Biochemist: The target is a MIP18 family-like domain-containing protein, possibly just one domain of it, and the binder is a nanobody.

Target: MNISTNNPDMGAIATEALKQVIDPEIGLNIVDLGLVYRIDFLEEERQIVLEMTLTTQFCPMGEAITNSARESLQETFGDYTTEINLVFEPRWGHHLITEEGNMFLNS

Starting nanobody: QVQLVETGGGSVQAGDSLTLSCAASERGLKPISVGWYRQVPGKEREPVAALNERVGMRNYADSVEGRFTISRDNAKNTMYLRMSSLKPEDTAVYYCAALYFDEESGLAEYWGQGTQVTVSS

Predicted starting complex, target first:
């Protein structure tokens, strides 16, 4: 699944930053795990809005993952604040794992 | 289906050591992560130790760091929790868990039945 964005250039930079964020149970970064749905840049507000999900709605590691994502984006985009919208529609499924992620999990 | 069976629980005195074992029924499957959890009656189950060998990560709860060691013997398809310097607050039912991945069916998490550890002062 492609990550939607209103700014392709900054979105690509943000996507690479988010590859530093690891789901601590699975050991795979949240981009390759397919958890990132959308990254929007609100220039007037100087705000990044990250729309992401978790592998389950009741994941106990959710706060740790979202805090790590916020920190990664704030380090990369020091002039922006980050808002994280946790969504569960569409529901995450393992088909969202990237080819690289599948190779990692199958190695 | 994977079945996990804990053994090694029991009653000991503060300061003693105890090793828990968790054997998995499927010998040809390698989990992506394994872990130990514990539950005191009336409280939520809490993580104690976790191991992801693929990325070389071992994590421990602050309350057990330096005293407990998680390990796995791939040949025996068995994981272990070595507990030393046990304290009365370590008294709980201990559960092992394993997370598996299959590209077609996805993530699957399995739990053991639990084994009681009781530490007397």
């Amino acid at each position: 699944m492609n990550i939607s964005t209103n700014n392709p250039d900054m979105g690509a930079i943000a996507t690479e930053a988010l590859k530093q964020v690891i789901d601590p149970e699975i050991g795979l970064n949240i981009v390759d795990l397919g958890l990132v749905y959308r990254i929007d840049f609100l220039e007037e507000e100087r705000q990044i809005v990250l729309e992401m999900t978790l592998t389950t709605q009741f994941c106990p590691m959710g706060e740790a993952i979202t805090n790590s994502a916020r920190e990664s984006l704030q380090e990369t985009f020091g002039d922006y604040t980050t808002e994280i919208n946790l969504v569960f529609e569409p529901r995450w499924g393992h088909h969202l794992i990237t080819e690289e992620g599948n190779m990692f999990l199958n190695s | 289906q994977v079945q996990l069976v804990e053994t090694g629980g029991g009653s000991v005195q503060a300061g003693d050591s105890l090793t828990l074992s968790c054997a998995a029924s499927e010998r040809g499957l390698k989990p992506i992560s394994v872990g130990w959890y514990r539950q005191v009656p009336g409280k939520e189950r809490e993580p104690v130790a976790a191991l992801n060998e693929r990325v070389g990560m071992r994590n421990y709860a602050d309350s057990v760091e330096g005293r407990f060691t998680i390990s796995r013997d791939n040949a025996k398809n068995t994981m272990y929790l070595r507990m030393s310097s046990l304290k009365p607050e370590d008294t709980a039912v201990y559960y092992c868990a394993a997370l598996y991945f299959d590209e077609e069916s996805g993530l699957a998490e399995y739990w053991g039945q639990g084994t009681q550890v009781t530490v007397s002062s």

Where is the site?

Structural biologist: It spans the target's Pro24–Gly27 loop and the partly helical stretch from Trp92 to Ser107. Numbering is sequential along each chain, with no antibody scheme. Every structure and change in binding here is computed, not measured.

Biochemist: I'm worried that the binder mutation L99N might wreck binding. Should I be?

Structural biologist: Yes, binding is predicted to worsen. Leu99 in CDR3 packs against the target's Glu25, and polar asparagine may lose that fit. The variant has no reliable pose, so the starting design remains the current lead.

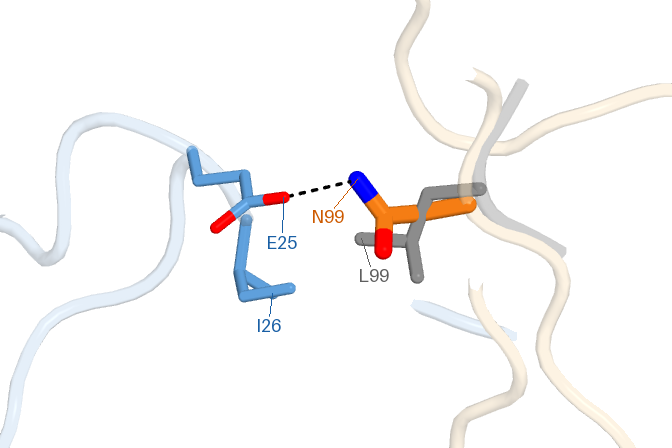
L99N beside target Glu25 and Ile26, with the old side chain gray, the new one orange and target residues blue. Here and below, any dashes link polar atoms that lie close in one sampled model; the text follows the consensus of the predictions, so the two can differ.

Biochemist: S33L with F101Y: keep or toss?

Structural biologist: Toss; predicted binding falls sharply. Ser33 in CDR1 hydrogen-bonds to the target's Glu25 backbone, while Phe101 in CDR3 rests on its Ile97 and Leu105. Leucine removes a hydroxyl and tyrosine adds one near hydrophobic residues. Either could hurt, but the pose is too uncertain to tell.

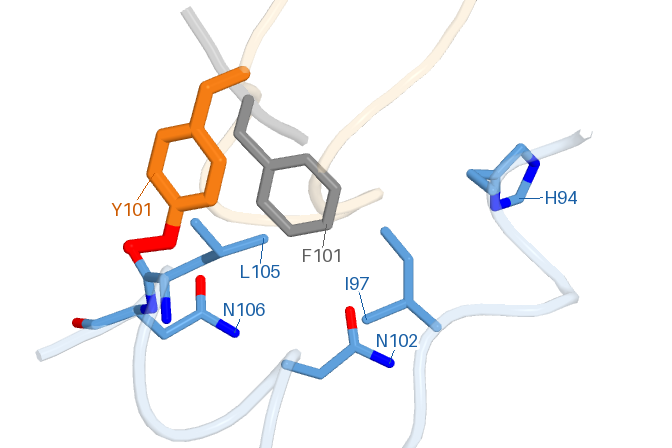
F101Y with target His94, Ile97, Asn102, Leu105 and Asn106.

Biochemist: If we introduced L99A and G106S, should we expect improvement?

Structural biologist: No, expect a steep decline, with no dependable pose. Alanine offers less to pack against the target's Glu25. Serine may restrict CDR3 at Gly106, which only grazes the target's His94.

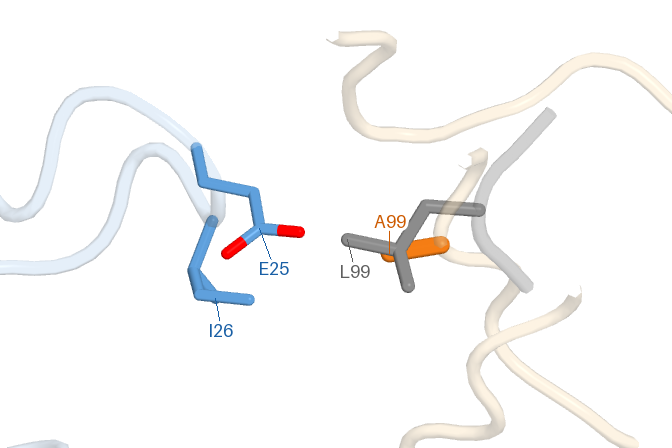
L99A with target Glu25 and Ile26.

Biochemist: Does E103P leave affinity intact?

Structural biologist: No, predicted affinity drops. Glu103 in CDR3 packs on the target's Asn102 and hydrogen-bonds to its Asn106 and, through the binder backbone, its His94. Proline lacks both the carboxylate and a backbone NH, a plausible cause, though the new pose is unresolved.

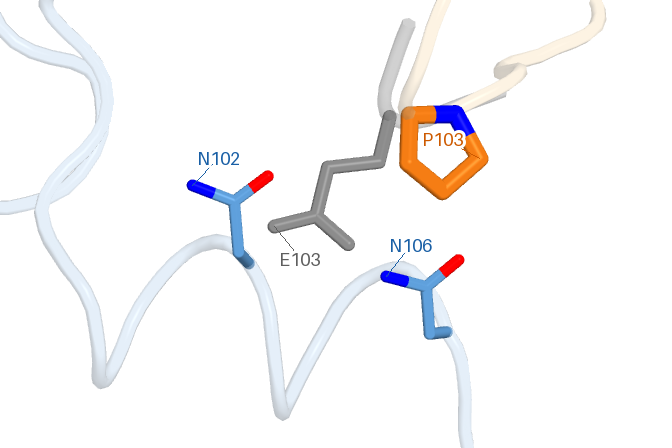
E103P with target Asn102 and Asn106.

Biochemist: Should I worry about F101V with L107Q?

Structural biologist: Yes, modelled binding is far weaker, and the placement is unreliable. Valine shrinks the side chain covering the target's Ile97 and Leu105. Glutamine makes CDR3 position 107 polar where leucine meets the target's Thr55 and Trp92. Both probably sacrifice hydrophobic packing.

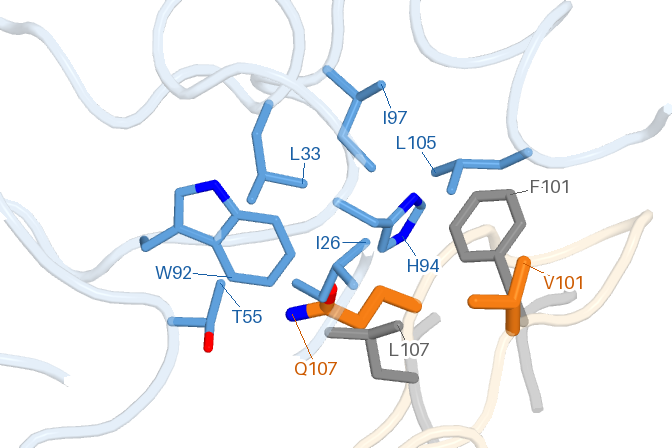
L107Q and F101V with target Ile26, Leu33, Thr55, Trp92, His94, Ile97 and Leu105.

Biochemist: Is S33R with E104P worth keeping?

Structural biologist: No, binding is predicted to weaken. Arginine may crowd the target's Glu25 despite its opposite charge. Proline may disturb the backbone hydrogen bond from CDR3's Glu104 to the target's His94. Without a trustworthy pose, both are guesses.

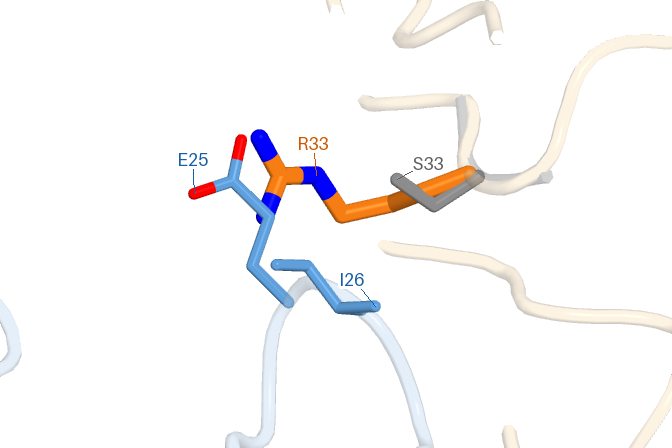
S33R laid onto the earlier design's pose, with target Glu25 and Ile26.

Biochemist: Would F101L and E103Y improve the binder?

Structural biologist: No, expect a large decline. Leucine removes the ring lying on the target's Ile97 and Leu105, and tyrosine may be too bulky beside its Asn102 and Asn106. No convincing pose emerges.

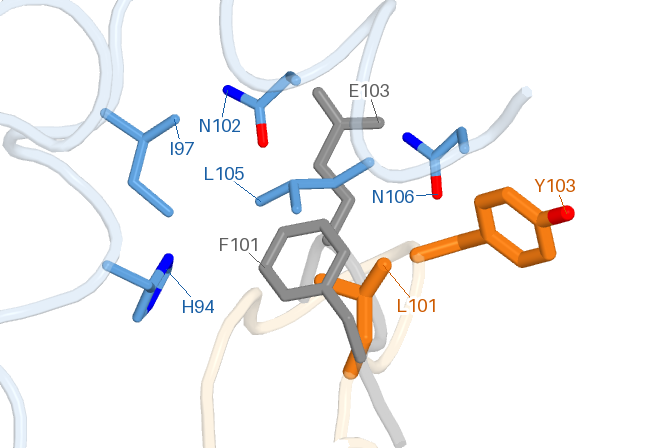
F101L and E103Y with target His94, Ile97, Asn102, Leu105 and Asn106.

Biochemist: Is affinity intact after R54K?

Structural biologist: Predicted affinity actually increases, making this the current lead. Arg54 in CDR2 packs on the target's Phe104 and hydrogen-bonds to the backbone of its Phe104, Leu105 and Ser107. Lysine keeps the charge, that packing and the last two backbone bonds, and adds packing on Leu105. The binder's Ser33 also settles against the target's Glu25. A slimmer side chain may fit better, even with fewer hydrogen bonds.

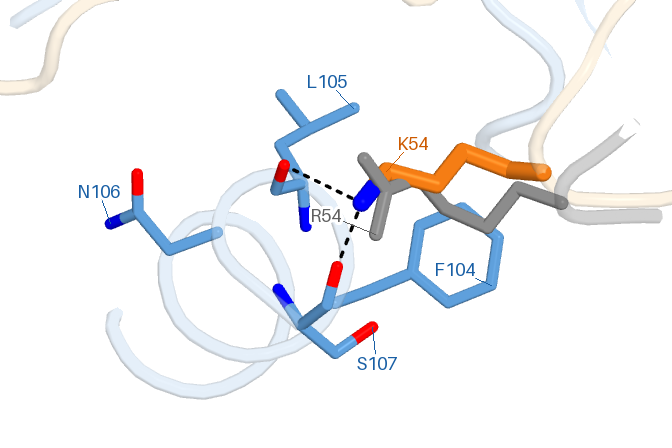
R54K with target Phe104, Leu105, Asn106 and Ser107.

Biochemist: Might I32M with N52L wreck binding?

Structural biologist: Yes, the prediction is much worse, with no credible pose. Ile32 in CDR1 packs on the target's Ile26, and Asn52 in CDR2 hydrogen-bonds to the backbone of its Glu25 and Ile26. Flexible methionine or bulky leucine may fit this loop poorly.

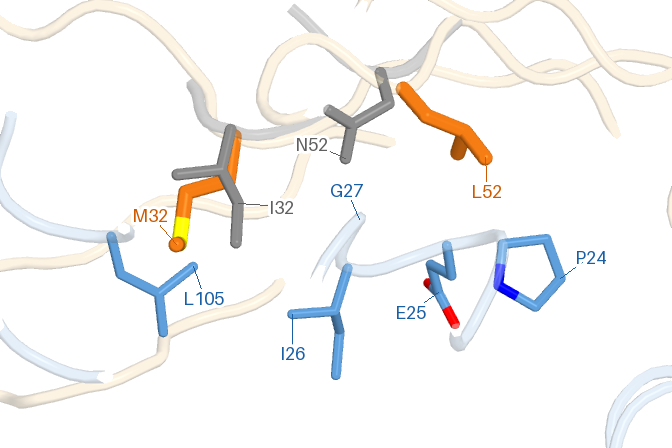
N52L and I32M laid onto the earlier design's pose, with target Pro24, Glu25, Ile26, Gly27 and Leu105.

Biochemist: L99I with E104M: keep or toss?

Structural biologist: Toss; computed binding worsens. Ile99 reaches the target's Ile26 as well as Glu25, and Met104 retains the backbone bond to its His94. The binder's Tyr37, Pro47 and Leu107 gain contacts, while its Ser33 loses packing. These contacts don't explain the decline.

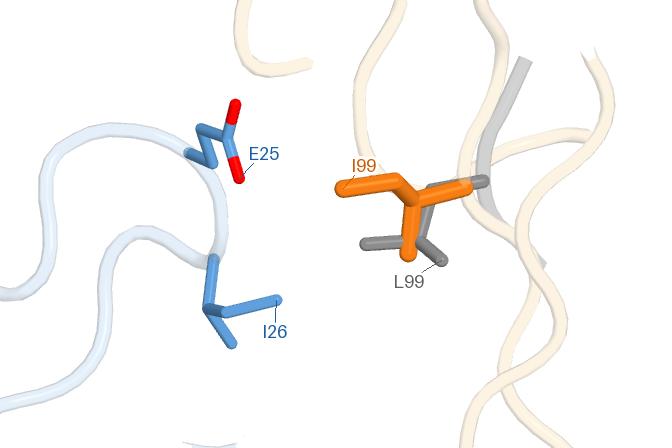
L99I with target Glu25 and Ile26.

Biochemist: Should we expect a gain from F101L and E109H?

Structural biologist: No, expect a decline. His109 in CDR3 replaces a like-charge clash with a hydrogen bond to the target's Glu25. But Leu101 holds only the target's Leu105, losing Ile97 and Asn106, and the binder's Glu103 and Glu104 lose their contacts. Those losses probably outweigh the charge relief.

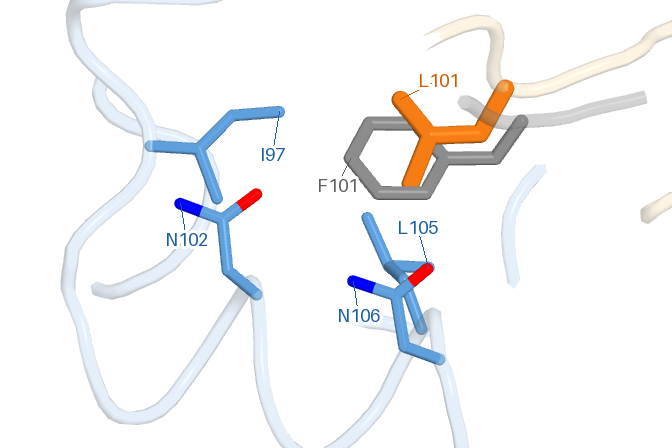
F101L with target Ile97, Asn102, Leu105 and Asn106.

Biochemist: Do E104R and L107M preserve affinity?

Structural biologist: No, modelled affinity drops. Arg104 keeps the backbone bond to the target's His94, while Met107 trades the target's Trp92 for Ile26. Losing the tryptophan contact or reversing the charge could be responsible.

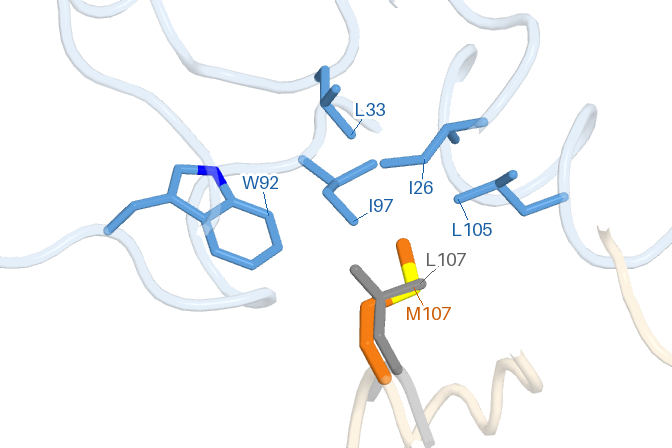
L107M with target Ile26, Leu33, Trp92, Ile97 and Leu105.

Biochemist: I'm uneasy about S33E with E103D. Should I be?

Structural biologist: Yes, predicted binding is far poorer, and the pose is uncertain. Glu33 would bring negative charge beside the target's Glu25, and the shorter Asp103 may not reach its Asn102 and Asn106.

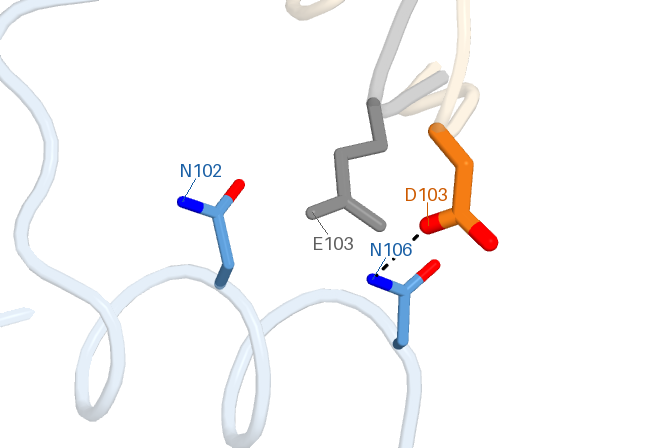
E103D with target Asn102 and Asn106.

Biochemist: Keep or toss S33N with S105T?

Structural biologist: Keep; predicted binding improves, and both join the current lead. Like serine, Asn33 packs on the target's Glu25 and hydrogen-bonds to its backbone. Thr105 in CDR3 still only brushes the target's His94. A small, neutral, polar residue seems to suit position 33, but the unchanged contacts leave the gain unexplained.

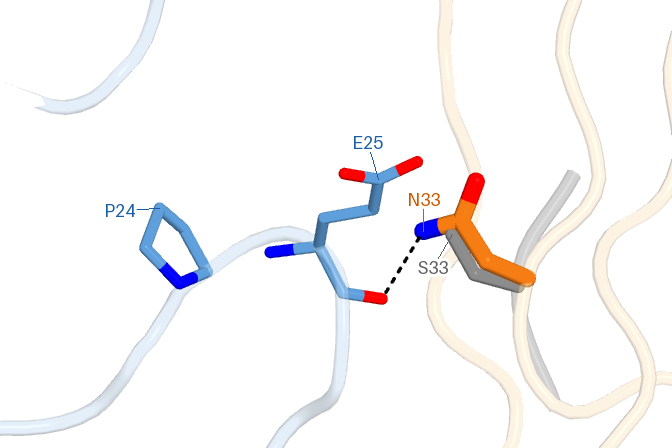
S33N with target Pro24 and Glu25.

Biochemist: If we introduced N52V and L107F, would the binder improve?

Structural biologist: Yes, improvement is expected, and the pair enters the current lead. Val52 exchanges backbone hydrogen bonds for packing on the target's Glu25. Phe107 leaves the target's Thr55, keeps Trp92 and adds Ile26 and Leu105, bridging both parts of the site. The binder's Ile32 and Phe101 gain packing, though its Asn33, Lys54 and Leu99 lose some contact. The ring plausibly fills a hydrophobic patch, but this trial can't separate the two mutations.

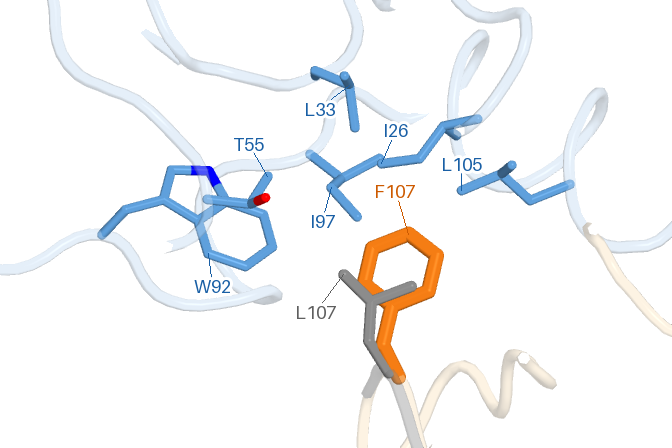
L107F with target Ile26, Leu33, Thr55, Trp92, Ile97 and Leu105.

Biochemist: Does E104D leave affinity intact?

Structural biologist: Yes, predicted affinity is about the same, so the current lead keeps Glu104. Aspartate preserves the charge, and the bond to the target's His94 uses the binder backbone, so side-chain length probably matters little.

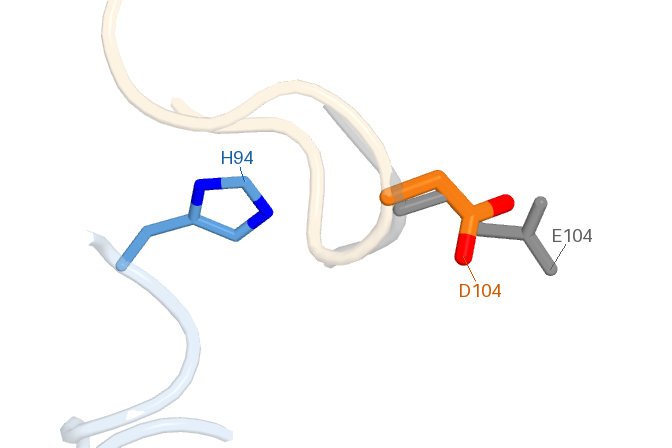
E104D with target His94.

Biochemist: Should I fear for binding with M57L and R58T?

Structural biologist: No, they are predicted to enhance it, and both are kept. Neither CDR2 residue previously has a steady target contact. Leu57 now packs on the target's Pro24, Thr58 still makes no lasting contact, and Lys54 loses its packing on the target's Leu105. The added hydrophobic contact may help, though Thr58 could contribute indirectly.

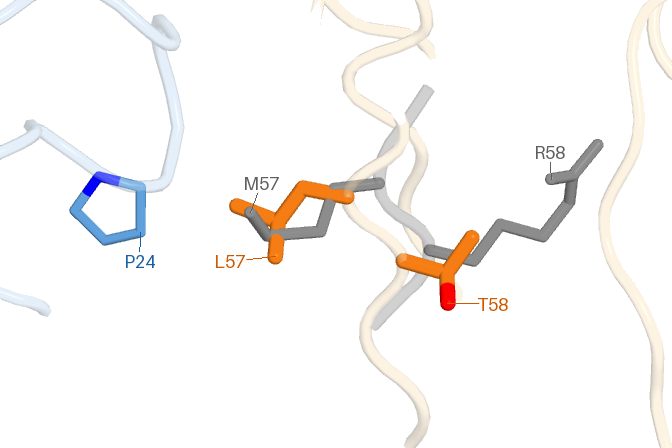
M57L and R58T with target Pro24.

Biochemist: Which design comes out best overall?

Structural biologist: The one carrying S33N, N52V, R54K, M57L, R58T, S105T and L107F. Its predicted binding is far better than the starting design's, and its interface is modelled with confidence.

Final nanobody: QVQLVETGGGSVQAGDSLTLSCAASERGLKPINVGWYRQVPGKEREPVAALVEKVGLTNYADSVEGRFTISRDNAKNTMYLRMSSLKPEDTAVYYCAALYFDEETGFAEYWGQGTQVTVSS

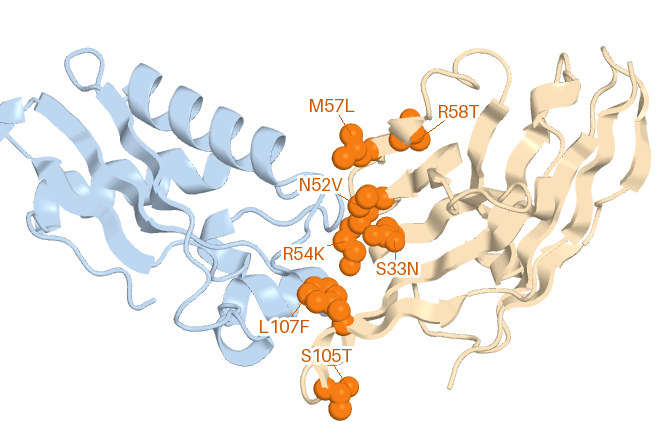
The final complex, with the target pale blue, the binder pale orange and side chains that differ from the start as orange spheres.

Biochemist: So what does this target want from a binder?

Structural biologist: The predictions favor two aromatic residues in CDR3: Phe101 on the target's Ile97, Asn102, Leu105 and Asn106, and Phe107 on its Ile26, Leu33, Trp92 and Leu105. Along the target's Pro24–Gly27 loop, they favor hydrophobic Ile32, Val52, Val55 and Leu57 on the binder, with neutral Asn33 bonding to the Glu25 backbone. The binder's Lys54 holds the target's Phe104 and Ser107, while the backbone of its Glu103 and Glu104 engages the target's His94.

They disfavor replacing the binder's Leu99, Phe101 or Glu103, putting charged or bulky hydrophobic residues at 33, and using glutamine or methionine at 107 or proline at 104. Most of those mutations come in pairs, so their individual effects remain uncertain.